The target was a nuclear transport factor 2 family protein from Alkalihalobacillus, and the binder was a nanobody of 116 residues. The site spanned helices, strands and loops, mixing nonpolar surface with charged and polar groups. All structures and binding effects described here are computed predictions and should not be taken as laboratory measurements.

Target sequence: MKTEKKIEVLITELENKLLLPQIRKSKKALDKLIADEFEEFGSSGVRLSKADILKGLVEEQPSELIMTHSNVVKLSDDVILITYTLTRKESESRSLRSSIWKQSRGAWQLFFHQGTKAKGISET

Starting binder: EVQLVESGGGLVQAGGSLRLFCAASGFTISNLYMAWLRQAPGKRREWVALIPPDGSTTYADSVKDRFTISRDNAKNTVSLQMNSLKPEDTAIYFCARIGFQDNLLWGQGTQVTVSS

This is the structural model for those sequences.
């Protein structure tokens, strides 16, 4: 009950951290937050590893990324699913996102991320 | 300063060929996913071609077998060879880097116009 609420807040905060420009510019912060076995299926059909992300994120220009309609589901004591809508303010594009966070030795890391185009809306 | 600058656009007759170039400055492309997108008048921007760091390319169905994306990591450039051009290929073409959560950086674009 209280533990589930604390986990919901924690996972939502961790996912939001990945959207912040100062975090996205820090290879050290990203290396800590992202699991070594991480994989992303991008909404454009790309597949990215942790290495692909660390190299891309450190040199990207900042974007204002906004999470809305988040939902957190506990799959097990060590595995949490979060789903949400991501809006890119610059283009006003929207996508549906899912992330799996896994805990190992007391640290939560992003294990998987997938983006899906929002229905009936132009984006990418 | 971080920039992508596209060049090589112009007017070409249907059936012709054109080669676009993209020069990156302020960052190194060698370990990034790079792409070309295009935007025709009155339409939204669409994917054309993608080249990962390992060079395994993918293409939109509408351009497959006619367009070839390539990269030159030593020169920090990406190019797009466009063959058998059709009037439907008329668009502004944008070079982009692709990253985490589909975050993009793209340039100002270069106009390609295919006349019949």
């Amino acid at each position: 009950m209280k533990t589930e609420k604390k986990i919901e807040v924690l996972i939502t905060e961790l996912e939001n951290k990945l959207l912040l420009p100062q975090i996205r510019k820090s290879k050290k912060a990203l290396d800590k937050l992202i699991a070594d076995e991480f994989e992303e299926f991008g909404s454009s059909g790309v597949r990215l590893s942790k290495a692909d992300i660390l190299k891309g994120l450190v040199e990207e220009q900042p974007s204002e990324l906004i999470m809305t309609h988040s939902n957190v589901v506990k799959l097990s004591d060590d595995v949490i699913l979060i789903t949400y809508t991501l809006t890119r303010k610059e283009s006003e594009s929207r996508s549906l996102r899912s992330s799996i966070w896994k805990q190992s030795r007391g640290a939560w890391q992003l294990f998987f991320h997938q983006g899906t185009k929002a229905k009936g809306i132009s984006e990418t | 300063e971080v920039q992508l600058v596209e060049s090589g656009g112009g007017l070409v007759q249907a059936g012709g060929s054109l080669r676009l170039f993209c020069a990156a400055s302020g960052f190194t492309i060698s370990n990034l996913y790079m792409a070309w997108l295009r935007q025709a008048p009155g339409k939204r921007r669409e994917w054309v071609a993608l080249i990962p760091p390992d060079g395994s390319t993918t293409y939109a169905d509408s351009v497959k077998d006619r367009f070839t994306i390539s990269r030159d990591n030593a020169k920090n450039t990406v190019s797009l060879q466009m063959n058998s051009l059709k009037p439907e290929d008329t668009a502004i073409y944008f070079c982009a880097r692709i990253g985490f959560q589909d975050n993009l950086l793209w340039g100002q674009g270069t106009q390609v116009t295919v006349s019949s």

Residues are numbered sequentially along each chain, not by an antibody scheme. In the starting model, the binder's third antigen-binding loop, CDR3, placed F100 among the target's L18, F38, I53, L57 and L110, with Q101 and D102 near the target's E40, R88 and R97. The binder's Y33, in CDR1, and I98 lay against the target's V46.

The first design substituted I to V at position 98, in CDR3. The resulting complex was predicted to be tighter than with the starting binder. Valine touched the target's V46 as isoleucine had. Elsewhere, the binder's Y33 reached target R47, its L50 reached G45 and its R97 hydrogen-bonded to the backbone of G56, while its N103 lost a bond to S63. Removing one carbon may have let the neighbours settle closer. This design became the running best.

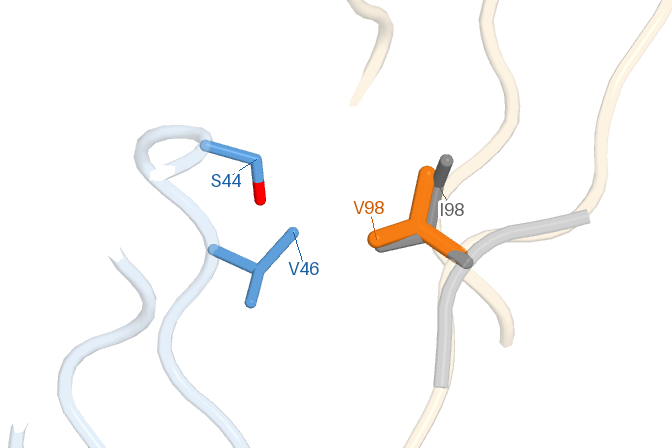
I to V at position 98 near S44 and V46, with the old side chain gray, the new one orange and target residues blue. Dashes in these pictures mark polar contacts in a single prediction; the text counts only contacts that most of the models share.

Carrying L to W at position 32 and Y to M at position 33, both in CDR1, the binder was predicted to be far weaker than the running best. Leucine had only grazed the target's D52 and G56, whereas tryptophan rested on L48 and D52. Tyrosine had covered target V46, R47 and L48 and hydrogen-bonded to the R47 backbone, but methionine kept only V46. The binder's L50 also left G45 and V46. Losing tyrosine's grip was a plausible cause, though this design could not separate the substitutions.

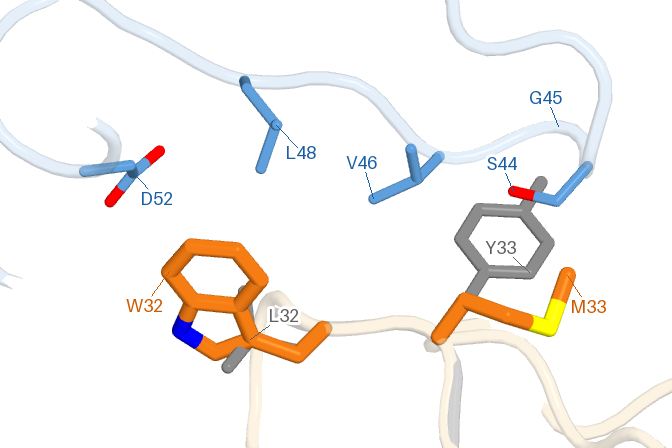
L to W at position 32 and Y to M at position 33 near target V46, L48 and D52, with the old binder overlaid on the new pose.

The variant with Y to D at position 33 was a weaker binder than the running best in the model. Aspartate stayed on the target's V46 and hydrogen-bonded to S44, but gave up R47 and L48, and the binder's L50 lost G45. A short, charged side chain apparently could not replace a ring that spanned the strand and offered a hydroxyl group.

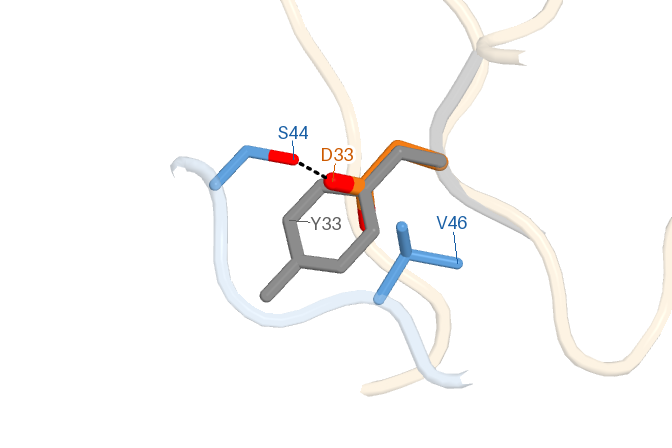
Y to D at position 33 near target S44 and V46, with the old binder overlaid on the new pose.

With D to L at position 102 in place, the binder was expected to bind much worse. This CDR3 aspartate had formed a salt bridge with the target's R97 and hydrogen bonds to the side chains and backbones of S43 and S44, despite the like charge of nearby E40. With leucine, the model could not place the binder reliably, so no new contacts could be read. Leucine is similar in size but has neither charge nor hydrogen-bond acceptors on its side chain, which probably explained the loss.

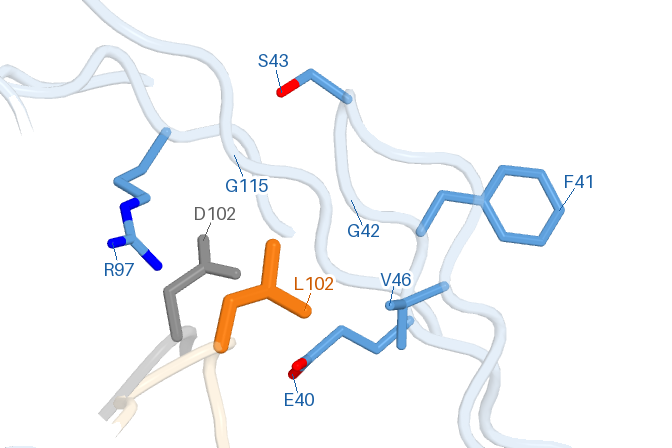
D to L at position 102 near target E40, G42, S43 and R97.

With V to Y at position 98, the binder likely ranked below the running best in predicted binding. Tyrosine kept the target's V46 and added S44, yet the binder's Y33 lost its bond to the R47 backbone and its L50 left G45 and V46. Together with the earlier isoleucine, this suggested that bulk here held the neighbours away from the strand.

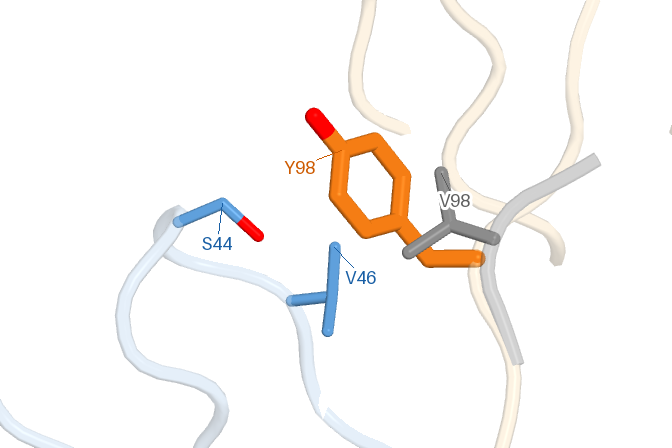
V to Y at position 98 near target S44 and V46.

According to the prediction, N to E at position 31 made the binder better at holding the target. This CDR1 asparagine had merely brushed the target's D52 and K55, while glutamate formed a salt bridge with K55. Its extra length and negative charge seemed to suit the lysine, outweighing a lost bond between the binder's R97 and the backbone of target E59. The substitution joined V98 in the running best.

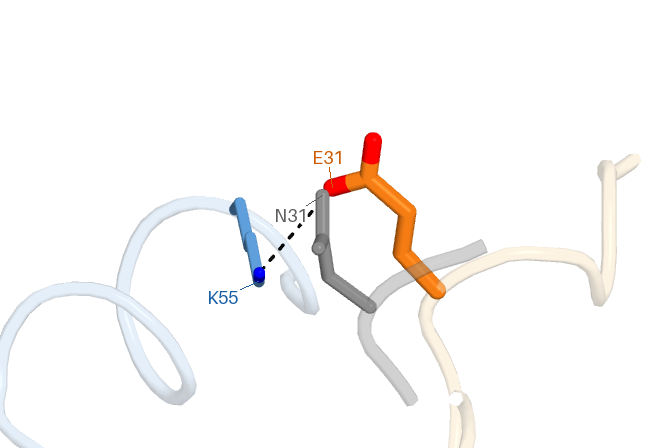
N to E at position 31 near target K55.

The complex formed with I to L's reverse, L to I at position 105 in CDR3, was predicted to be looser than with the running best. Leucine had touched the target's Q61, and isoleucine touched both E60 and Q61, while the binder's framework W47 lost S44. These contacts did not clearly explain the drop, though branching next to the backbone may have disturbed the loop.

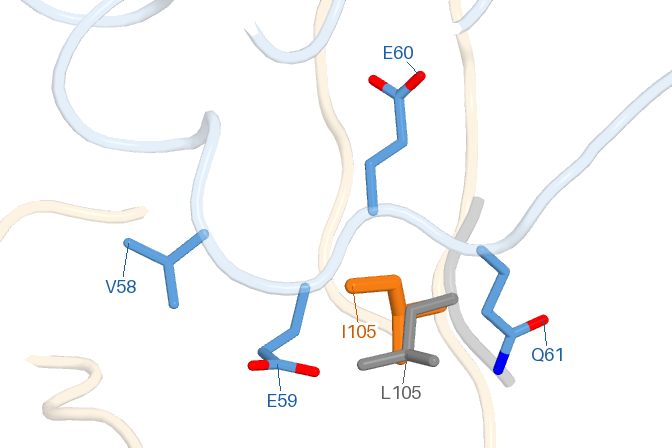
L to I at position 105 near target E60 and Q61.

Carrying L to I at position 104, the binder was also modelled as weaker than the running best. Leucine had leaned on the target's T124, but isoleucine found no lasting partner. The binder's D102 gained contact with target R97 but lost its bond to the S44 backbone, and the binder's N103 and W106 lost bonds to R88 and Q61. A small change of shape thus appeared to spread along CDR3.

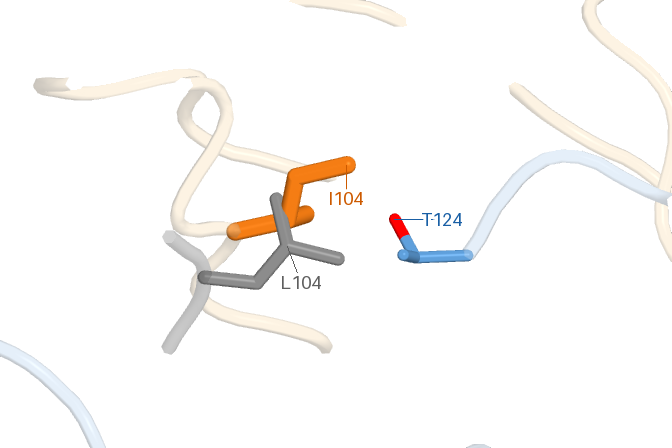
L to I at position 104 near target T124.

The variant with F to Y at position 100 and Q to I at position 101 was computed to be a far weaker binder, with no trustworthy placement on the target. Phenylalanine had sat among the target's L18, F38, I53 and L110. Glutamine had touched target H113 and hydrogen-bonded to R24, and its backbone had bonded to E40, R88 and R97. A hydroxyl in a nonpolar pocket could have been costly, as could branching beside those backbone bonds, but neither substitution could be singled out.

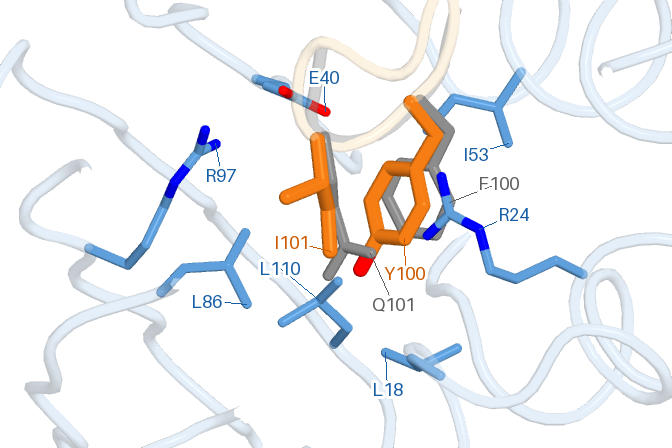
F to Y at position 100 and Q to I at position 101 near target L18, R24, E40, I53 and L110.

With N to S at position 103 in place, predicted binding stayed about the same. Asparagine had touched the target's E60 and hydrogen-bonded to R88. Serine kept R88 and exchanged E60 for a bond to R24, while the binder's framework R44 gained a bond to the backbone of target E92. Either small polar residue seemed adequate, and the running best kept asparagine.

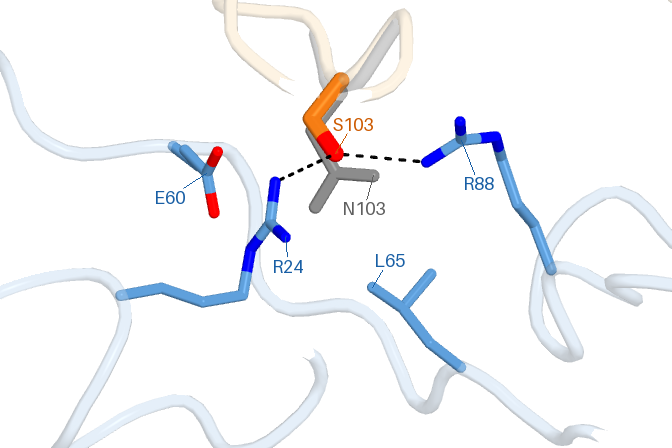
N to S at position 103 near target R24, E60 and R88.

With L to F at position 105, the binder likely ranked alongside the running best in the model. The ring extended leucine's contact with the target's Q61 to E59 and E60, perhaps gaining little because those neighbours were charged. Since this larger residue was tolerated, isoleucine's earlier trouble was more plausibly one of shape than size. Leucine stayed.

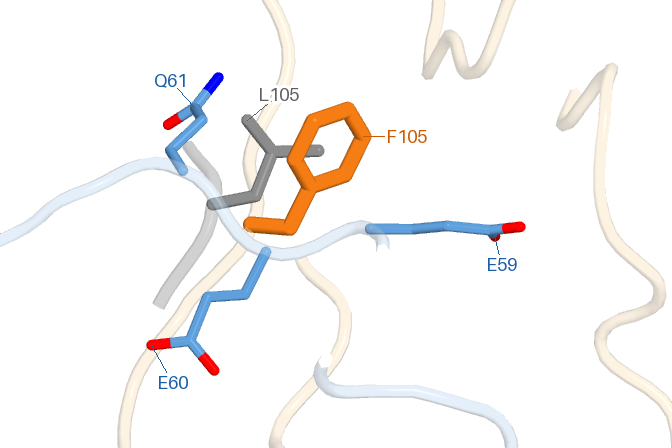
L to F at position 105 near target E59, E60 and Q61.

According to the prediction, L to M at position 32 left the binder no better or worse at holding the target. Leucine had skimmed the target's G56, and methionine lay against K55 instead. This looked like a minor exchange at the rim of the interface, and it was not kept.

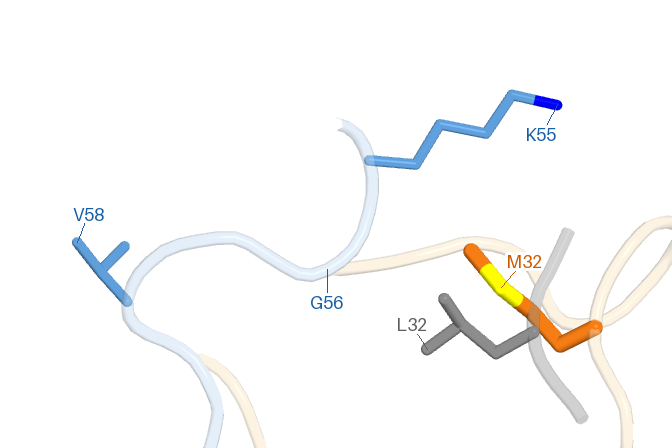
L to M at position 32 near target K55 and G56.

The complex formed by the binder bearing P to A at position 52 and Q to M at position 101 was predicted to be tighter than with the running best. Position 52, in CDR2, had no persistent target contact with either residue. Methionine gave up glutamine's hydrogen bond to the target's R24 but added contact with L19, keeping H113 and the backbone bonds to E40, R88 and R97. A flexible nonpolar chain plausibly suited L19, although alanine might have helped indirectly by changing its loop. Both substitutions entered the running best.

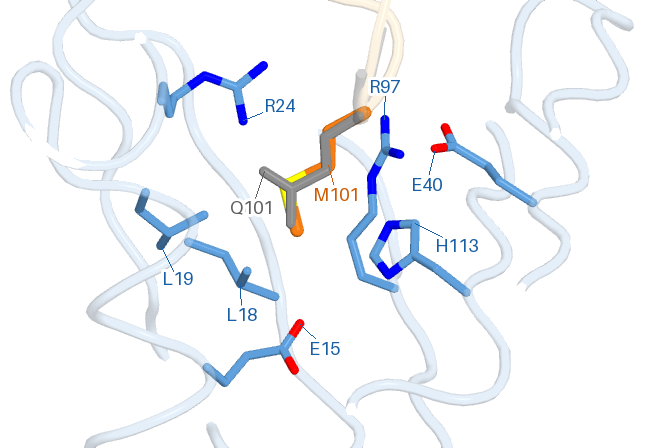
Q to M at position 101 near target L19, R24, E40, R97 and H113.

Carrying D to G at position 102, the binder was expected to be much weaker than the running best. Glycine offered only a backbone bond to the target's R88, with the R97 salt bridge and the bonds to S43 and S44 gone. The binder's Y33 also lost target L48, and its L37 lost T124. Since both leucine and glycine fared so badly, the carboxylate itself was probably what mattered.

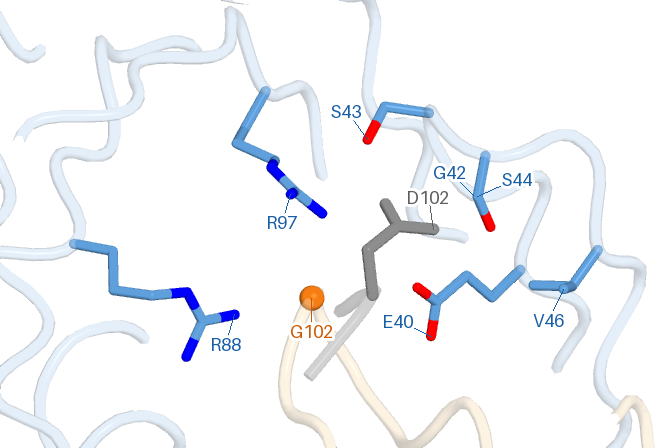
D to G at position 102 near target S43, S44, R88 and R97.

The variant with F to K at position 27, in CDR1, was about equal to the running best in predicted binding. Phenylalanine had rested on the target's E59, whereas lysine hydrogen-bonded to the backbone of K55, and the binder's L105 picked up E60. The changes apparently balanced, and phenylalanine stayed.

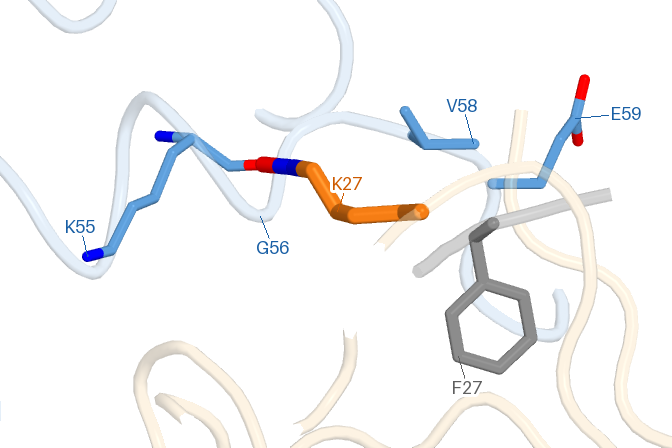
F to K at position 27 near target K55 and E59.

With L to F at position 32 in place, the binder was expected to bind about as well as before. Leucine had no stable contact in the running best, and phenylalanine reached the target's K55 and G56. As with methionine, touching this part of the helix seemed to add little, and leucine was retained.

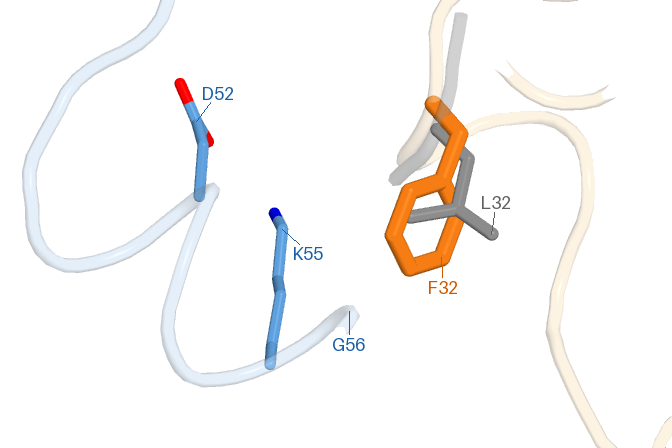
L to F at position 32 near target K55 and G56.

With R to H at position 97, in CDR3, the binder likely ranked level with the running best in the model. Histidine kept arginine's hydrogen bond to the backbone of the target's G56 but no longer lay against that residue. A hydrogen-bond donor may have been sufficient here. Arginine stayed.

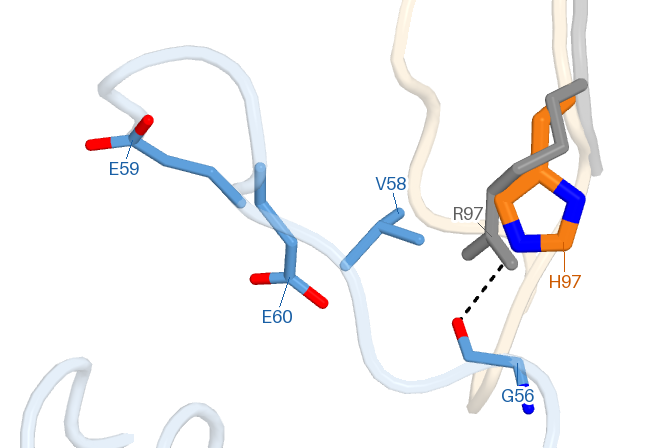
R to H at position 97 near target G56 and E59.

According to the prediction, F to Y at position 27 together with F to L at position 100 made the binder worse at holding the target. Tyrosine moved the contact at position 27 from the target's E59 to K55 and G56. Leucine kept target F38, I53 and the backbone bond to R24, but lost L18, I34 and L110. The binder's R97 gained bonds to the backbones of D52 and K55, while its Y33 lost L48 and the R47 bond. An underfilled pocket was a reasonable explanation, though neither substitution was tried alone.

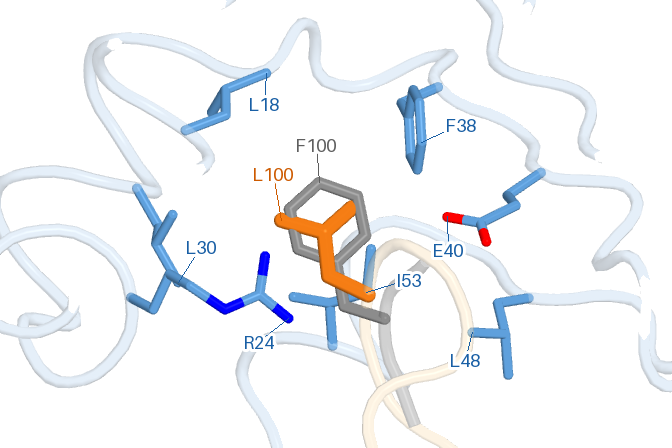
F to L at position 100 near target L18, R24, F38 and I53.

The best design overall therefore carried N to E at position 31, P to A at position 52, I to V at position 98 and Q to M at position 101. It was predicted to bind far better than the starting nanobody, with a confidently modelled interface.

Final binder: EVQLVESGGGLVQAGGSLRLFCAASGFTISELYMAWLRQAPGKRREWVALIAPDGSTTYADSVKDRFTISRDNAKNTVSLQMNSLKPEDTAIYFCARVGFMDNLLWGQGTQVTVSS

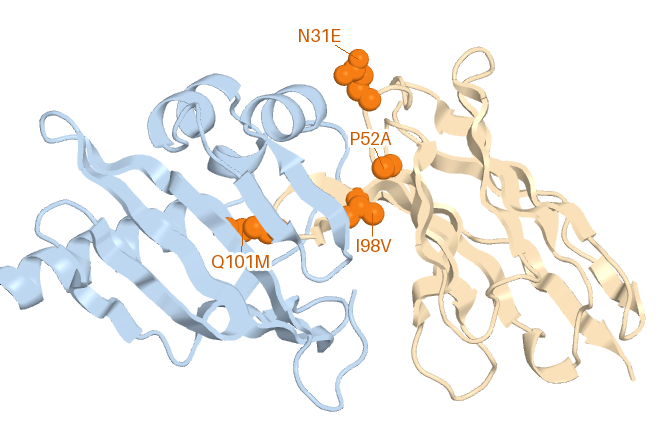
The final complex, with the target pale blue, the binder pale orange and the side chains that differ from the start as orange spheres.

The predictions favored a binder anchored by CDR3 positions 100 to 102. The clearest preference was aspartate at 102, facing the target's R97, S43 and S44. Phenylalanine at 100 filled the pocket lined by target L18, I34, F38, I53 and L110, and methionine at 101 reached L19 while keeping the backbone bonds, although the evidence for both came from paired substitutions. Along the target's V46 to L48 strand, the model favored tyrosine at binder position 33 and a small valine at 98. It also favored glutamate at 31, opposite the target's K55.

Binder positions 27, 32, 97 and 103 tolerated the single substitutions tried, without predicted gain. The predictions argued against removing the carboxylate at 102, giving up the ring at 33, adding bulk at 98, or replacing leucine with isoleucine at 104 or 105.